Nanobody substitutions at the surface of peptidase M15

The binder covers a largely helical surface on peptidase M15 from Fibrobacter, where aromatic and aliphatic side chains lie beside polar residues and loops carrying glutamate. It is a 114-residue nanobody that meets this surface mainly through its CDR loops.

Target: MKSEKIFPNFTLKEMLSTSTGLPNFPETWEQFVNLHSLAGFLQCVRNIYGKPIIVNSAFRSEAVNEKAGGVKSSYHLKGLAADIRGTDAKGNAELLGILKRNISQIDQLIAYRSVTSKRIRFIHVGLPEAEKKPRMQVMEK

Starting nanobody: QVQLVESGGGLVQVGGSLRLSCVVSGSVFNNYPLGWYRQAPGKRREMVADIITESLIKYAGSVKGRFTISRDNAKKTSYLQMNNVKPEDTGVYYCRLRPAFSYWGQGTQVTVSS

The predicted pose of the binder on its target:
């Protein structure tokens, strides 16, 4: 499948991007559908944020997830999670605020902070599986 | 708030055709996955067709070649064209929009008679 813009500011290519060098493609229709829903959610956040959102990692194949140190139950495996950031710490804080105000749409929201500066490095956002209610978890690490 | 309303169901003879519509109201529609599902009495709801874009479509094996799913983003409407219908196509047909939280319509009855 060729990488095309799914939404104005998100492409399939960037949602599948990985630094591991390993193959990283959805294997099931459900994974593919989930990833499109995730991209749509990120587009809504982008519209509010008004600035670029950088996708560090979204979909992960089993091989990619293992190399990245992810757990077997990771929502990245389902196409339901993304690790995102803005261009700086102020932008990351703004993104977190937007995501918290929309927690009713979110299964898990984790802010990852620098050990030394305590500034947000990136944010993990996970969406609920189809037909399940969101857990609305907010965590920091 | 997102609402989905199905229409176009009814009685159709074996081998005939019927076109179902699903109108979506609310703030989102374009490029979100949209699906048609059906449920016969005593059976589980099953996928009939899914569409993301006009070039990204999946059909259940039992309807491939007979049914066509489409969407009109300007009208926020999806269509399911049912051709050469069979008795096993009888059931309540539902549409589903799959943002983070799935939205379902109320359903429209399709009855295939000989």
């Amino acid at each position: 499948m060729k990488s095309e813009k799914i939404f104005p500011n998100f492409t399939l290519k960037e949602m599948l991007s990985t630094s591991t060098g390993l193959p990283n493609f959805p294997e099931t229709w459900e994974q593919f559908v989930n990833l499109h829903s995730l991209a749509g959610f990120l587009q809504c956040v982008r519209n509010i944020y008004g600035k670029p959102i950088i996708v560090n990692s979204a979909f992960r194949s089993e091989a990619v997830n293992e190399k990245a140190g992810g757990v077997k139950s990771s929502y990245h495996l389902k196409g339901l999670a993304a690790d995102i950031r803005g261009t700086d710490a102020k932008g990351n804080a703004e993104l977190l605020g937007i995501l918290k105000r929309n927690i009713s749409q979110i299964d898990q929201l984790i802010a990852y902070r620098s050990v030394t500066s305590k500034r947000i490095r990136f944010i993990h956002v996970g969406l609920p599986e189809a037909e399940k209610k969101p857990r609305m978890q907010v965590m920091e690490k | 708030q997102v609402q989905l309303v199905e229409s176009g169901g009814g009685l159709v003879q074996v081998g005939g055709s019927l076109r179902l519509s699903c109108v979506v109201s609310g703030s989102v529609f374009n490029n979100y996955p949209l699906g048609w599902y059906r449920q016969a009495p005593g059976k589980r709801r099953e996928m009939v067709a899914d569409i993301i874009t006009e070039s990204l479509i999946k059909y259940a094996g039992s309807v491939k070649g007979r049914f066509t799913i489409s969407r009109d983003n300007a009208k926020k409407t999806s269509y399911l064209q049912m051709n050469n219908v069979k008795p096993e196509d009888t059931g309540v047909y539902y549409c589903r929009l799959r943002p983070a939280f799935s939205y379902w319509g109320q359903g429209t009855q399709v009855t295939v008679s000989s």

Numbering runs sequentially along each chain, without an antibody scheme. All structures and outcomes here are computed, and none has been checked by experiment. Each variant is built on and compared with the reference, the best design up to that point.

1. What does R96K do in CDR3? Predicted affinity rises sharply, and the variant becomes the reference. Lysine forms a salt bridge with target E131, just as arginine does. Its smaller charged group may fit the site more easily, but the contacts do not explain so large a gain.

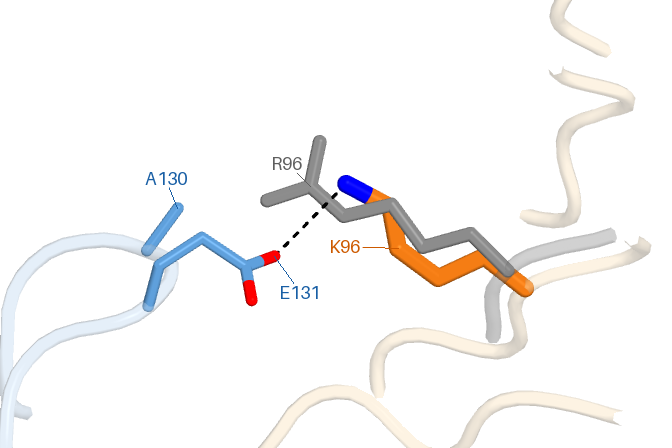
R96K beside target A130 and E131, with the old side chain gray, the new one orange and target residues blue. The close-ups each come from a single predicted structure, whose polar contacts are dashed; the text goes by what most predictions agree on, which may be fewer bonds.

2. How does Y32L in CDR1 fare? It is predicted to bind more weakly and is dropped. Tyrosine lies against target F7 and G40 and hydrogen bonds to the G40 backbone, whereas leucine keeps only F7. Binder N31 also loses F7, while binder V28 gains it and F101 reaches target Q105. Leucine may cover this stretch of helix less well than a ring does.

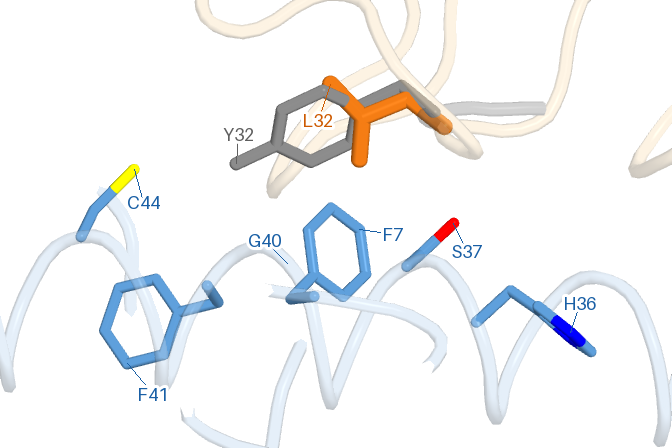
Y32L with target F7, H36, S37, G40, F41 and C44.

3. What about F29Q + Y32L, both in CDR1? The pair ranks lower, so the reference stands. Binder F29 has no lasting contact, while glutamine meets target F7, Q43 and C44 and hydrogen bonds to N47. Leucine touches target F7 and G40 but lacks tyrosine's hydrogen bond. Binder N31 loses target I6 and F7, and binder R98 loses its hydrogen bond to N34. Glutamine's new contacts apparently do not offset these losses.

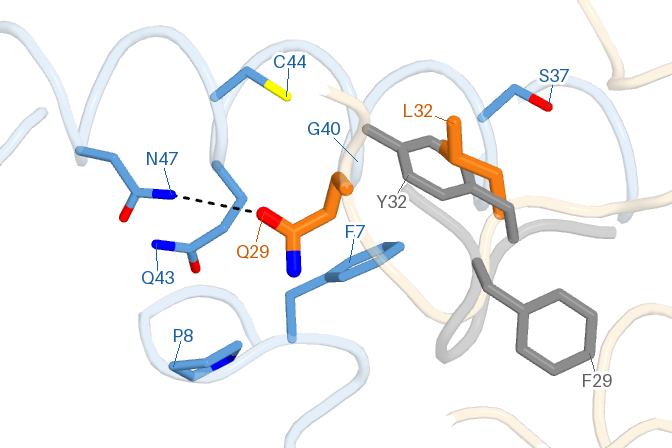
F29Q + Y32L with target F7, G40, Q43, C44 and N47.

4. Does I52L, an exchange of isomers in CDR2, matter? It comes out far behind in the prediction and is not kept. Both side chains sit against target W29, F32, V33 and H36, and the only loss is distant, between binder F101 and target P134. The contacts leave the size of the drop unexplained, though this hydrophobic patch may suit isoleucine's branching close to the backbone.

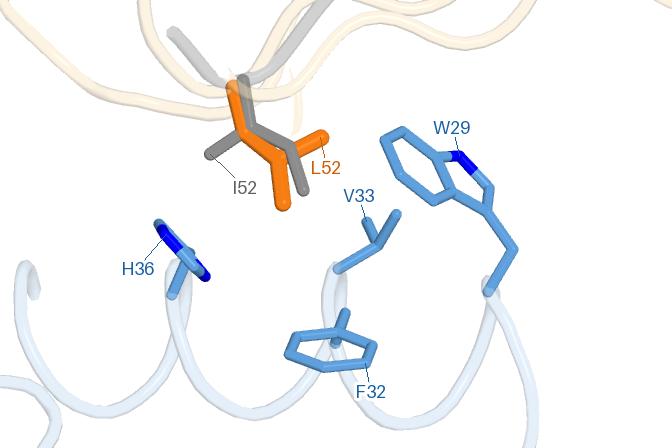
I52L with target W29, F32, V33 and H36.

5. What follows from S102T in CDR3? Predicted affinity falls steeply, and serine stays. Serine hydrogen bonds to target E131, which threonine only grazes. Binder R98 gains the target's P128 backbone and A130, but the salt bridges from binder K96 to E131 and from R98 to target E30 disappear. In this setting, the added methyl group may shift the loop unfavorably.

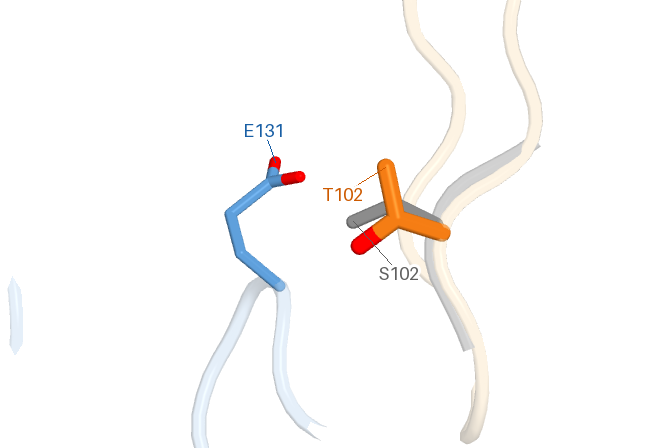
S102T with target E131.

6. How does I52W + R98S, spanning CDR2 and CDR3, compare? It ranks far lower and is discarded. The binder has no reliable modelled position, so its new contacts cannot be read. In the reference, I52 occupies the hydrophobic patch and R98 engages target E30, V33, N34 and S37. Tryptophan could be too bulky or serine too short, and the two effects cannot be separated.

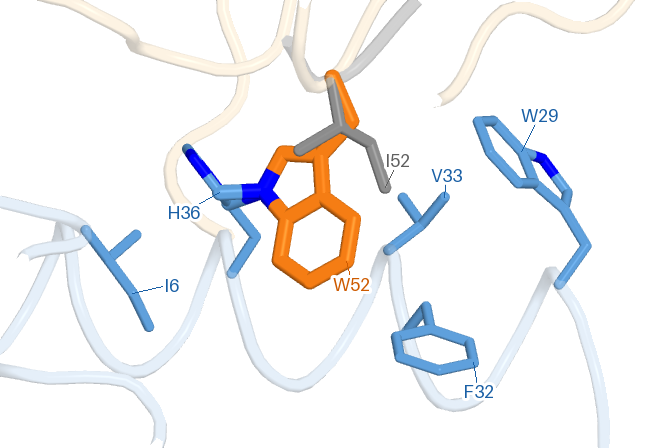
I52W with target I6, W29, F32, V33 and H36.

7. What happens with N31G in CDR1 and F101L in CDR3? N31G + F101L is predicted to bind more tightly, and both substitutions carry forward. Glycine gives up asparagine's hydrogen bond to the target I6 backbone and only skims F7. Leucine keeps phenylalanine's contact with target P134 and adds Q105. Binder R98 trades target V33 for A130 and the P128 backbone, and binder A100 meets L127. A better-seated CDR3 is plausible, but neither substitution can be credited alone.

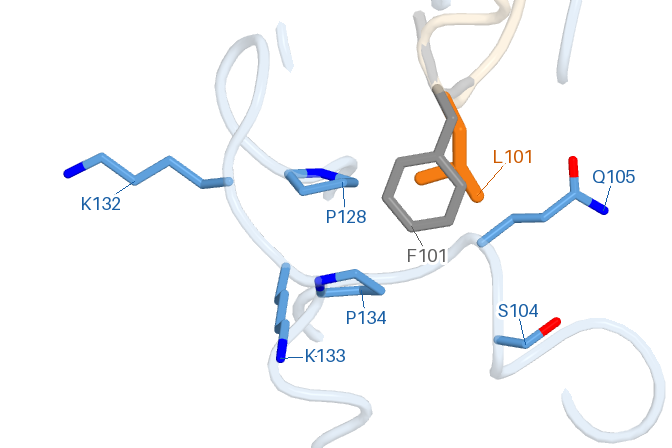
F101L with target S104, Q105, P128 and P134.

8. What is the effect of L101R in CDR3? The variant is predicted to bind much more weakly, so leucine remains. Arginine holds no stable contact where leucine rests against target Q105 and P134. Binder R98 also loses target P128 and A130, and the binder P99 backbone loses its hydrogen bond to S37. A long, charged side chain seems poorly suited to lying against the target's proline ring.

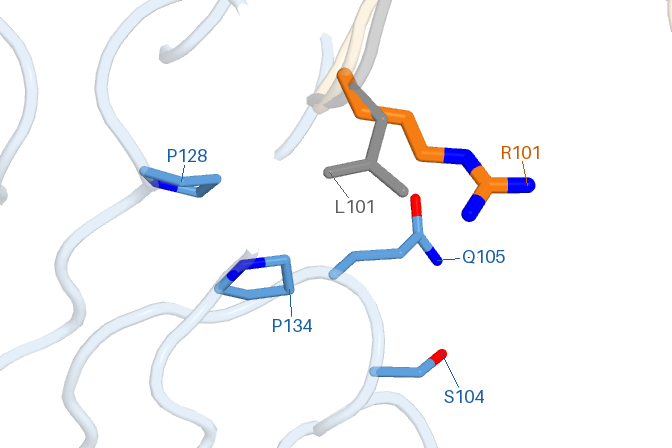
L101R with target S104, Q105, P128 and P134.

9. Where does P99A leave CDR3? It comes out ahead in the prediction and becomes the reference. Proline's backbone hydrogen bond to target S37 gives way to a faint touch from alanine, while binder R98 regains target V33. Removing the ring may let the loop settle more comfortably, although the contacts alone do not clearly account for the gain.

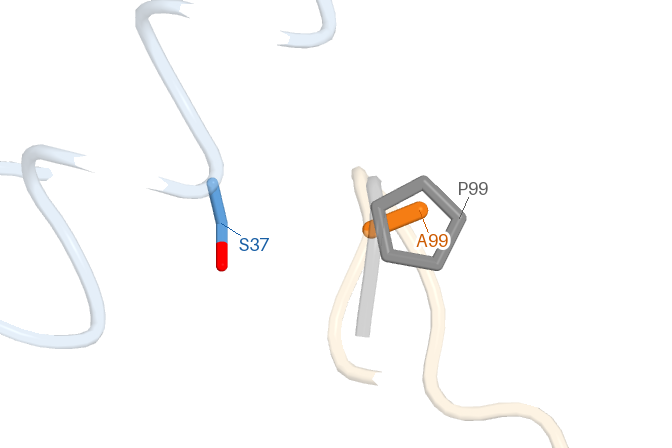
P99A with target S37.

10. How does P33D in CDR1 compare? Predicted affinity falls a long way, and the substitution is dropped. Proline touches target V33 and H36, while aspartate keeps only V33. A backbone hydrogen bond to target S37 passes from binder R98 to A99. A charge beside valine is probably costly, and proline's compact shape may matter too.

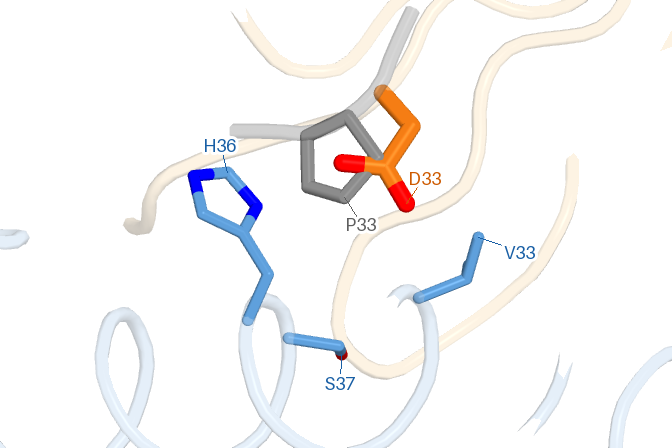
P33D with target V33, H36 and S37.

11. What does F29Q + S102T do across CDR1 and CDR3? It ranks higher, and both substitutions join the reference. Unlike phenylalanine, glutamine engages target F7, Q43 and C44 and hydrogen bonds to N47. Threonine now lies against target E131 and hydrogen bonds to its backbone, although binder K96 loses its salt bridge. Binder Y32 leaves target F7 and gains S37 and the F41 backbone. Each substitution appeared earlier in a lower-ranking variant, so the pairing or the intervening changes probably matter.

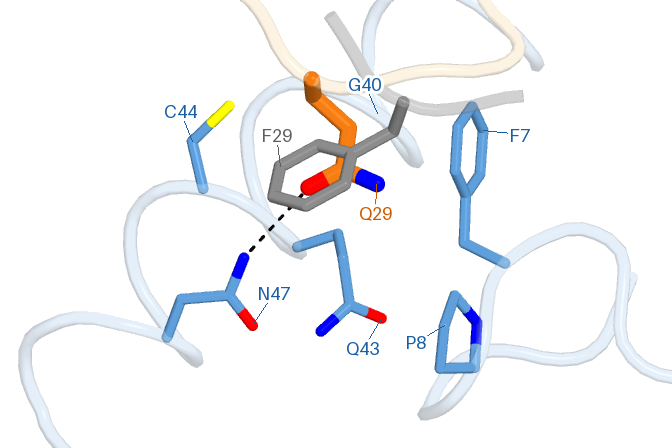
F29Q with target F7, G40, Q43, C44 and N47.

12. What comes of D50N + L101P, in CDR2 and CDR3? The pair falls far behind in the prediction and is set aside. Asparagine preserves aspartate's packing and hydrogen bond with target W29. Proline loses leucine's contact with target P134 and only brushes Q105, while binder R98 and A100 lose target P128, A130 and L127. The salt bridges to target E131 and E30 return without rescuing the variant. The losses point toward proline, but removing aspartate's charge could also contribute.

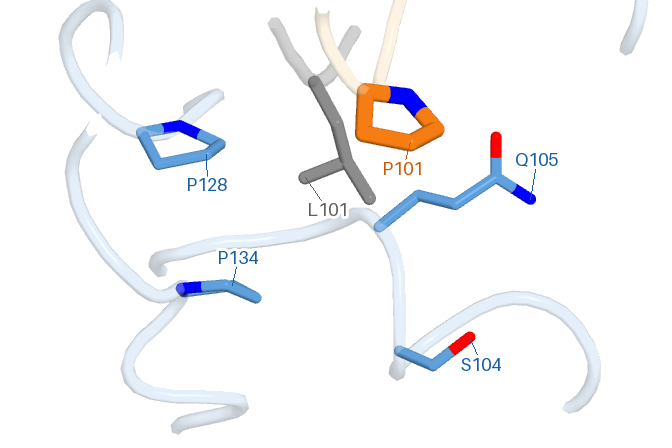
L101P with target S104, Q105, P128 and P134.

13. How does Y32L + T102I, in CDR1 and CDR3, turn out? Predicted affinity is about unchanged, and the reference stays. Leucine makes only glancing contacts and lacks tyrosine's hydrogen bonds to the target G40 and F41 backbone. Isoleucine lacks threonine's hydrogen bond but lies against target A130 and E131. Binder Q29 loses its bond to target N47, and framework W104 loses target E131. Isoleucine may compensate for leucine, or tyrosine may matter less in this background.

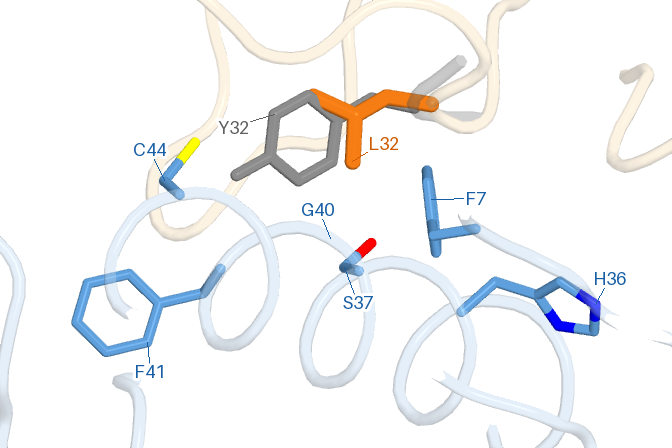
Y32L with target F7, H36, S37, G40, F41 and C44.

14. What does Y32F in CDR1 change? It ranks about level with the reference and is not adopted. Without the hydroxyl, the hydrogen bonds to the target backbone vanish, but the ring rests against target S37, G40, F41 and C44. Those bonds appear dispensable when packing takes their place.

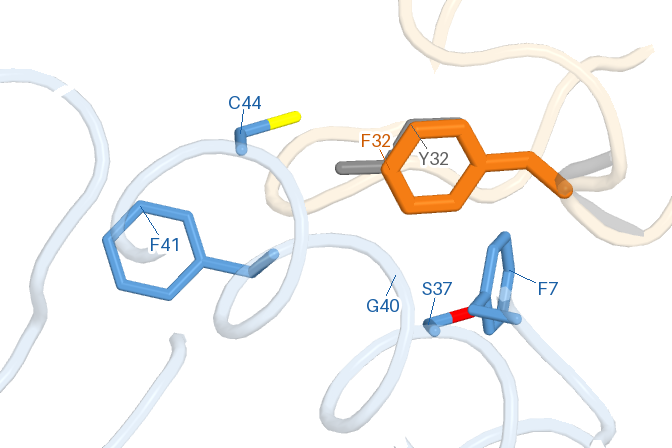
Y32F with target F7, S37, G40, F41 and C44.

15. What is the result of P33Y in CDR1? It is predicted to bind far more weakly, so proline stays. Tyrosine keeps target V33 but loses H36, and binder Q29 loses target F7, Q43 and N47. The large ring may displace CDR1. Since aspartate also loses H36, proline's shape seems important here.

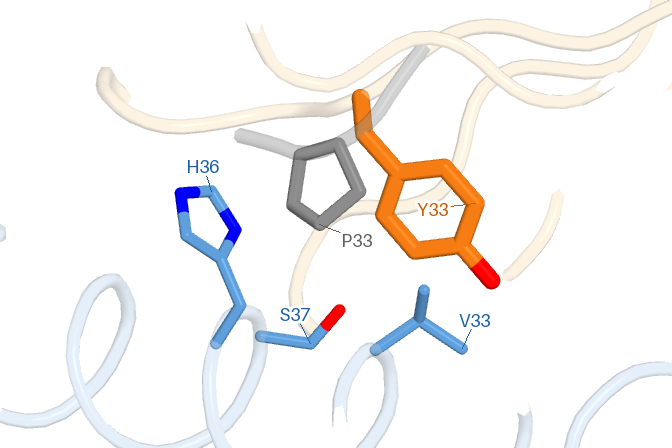
P33Y with target V33, H36 and S37.

The best design overall is variant 11, carrying F29Q + N31G + R96K + P99A + F101L + S102T. It ranks far higher than the starting nanobody, and its interface is predicted with confidence.

Final nanobody: QVQLVESGGGLVQVGGSLRLSCVVSGSVQNGYPLGWYRQAPGKRREMVADIITESLIKYAGSVKGRFTISRDNAKKTSYLQMNNVKPEDTGVYYCKLRAALTYWGQGTQVTVSS

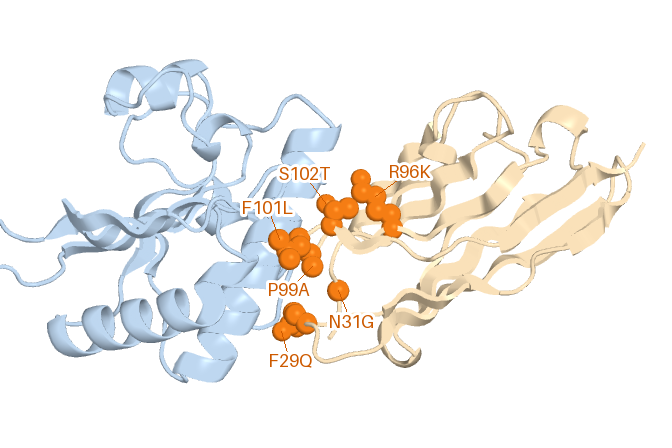
The whole final complex, with the target pale blue, the binder pale orange and side chains that differ from the start as orange spheres.

What does this target want from a binder? Around target W29, F32, V33 and H36, the predictions favor closely fitted nonpolar side chains: isoleucine at binder position 52 and proline at 33, with binder D50, L56 and K58 against target W29. Beside target G40, tyrosine and phenylalanine serve about equally at binder position 32. The best design also extends a polar glutamine from position 29 to target N47.

In CDR3, the predictions favor lysine over arginine at 96, alanine over proline at 99, and a nonpolar leucine at 101 against target Q105 and P134. Binder R98 links the target helix to the P128 loop, and A100 meets target F41 and L127. Binder T102 and W104 cover target E131, though threonine's value depends on context.

The predictions argue against leucine at binder position 52, aspartate or tyrosine at 33, and arginine at 101, and less directly against leucine at 32, proline at 101 and the pair I52W + R98S. Across these variants, fit appears to be a better guide than the presence of any one salt bridge.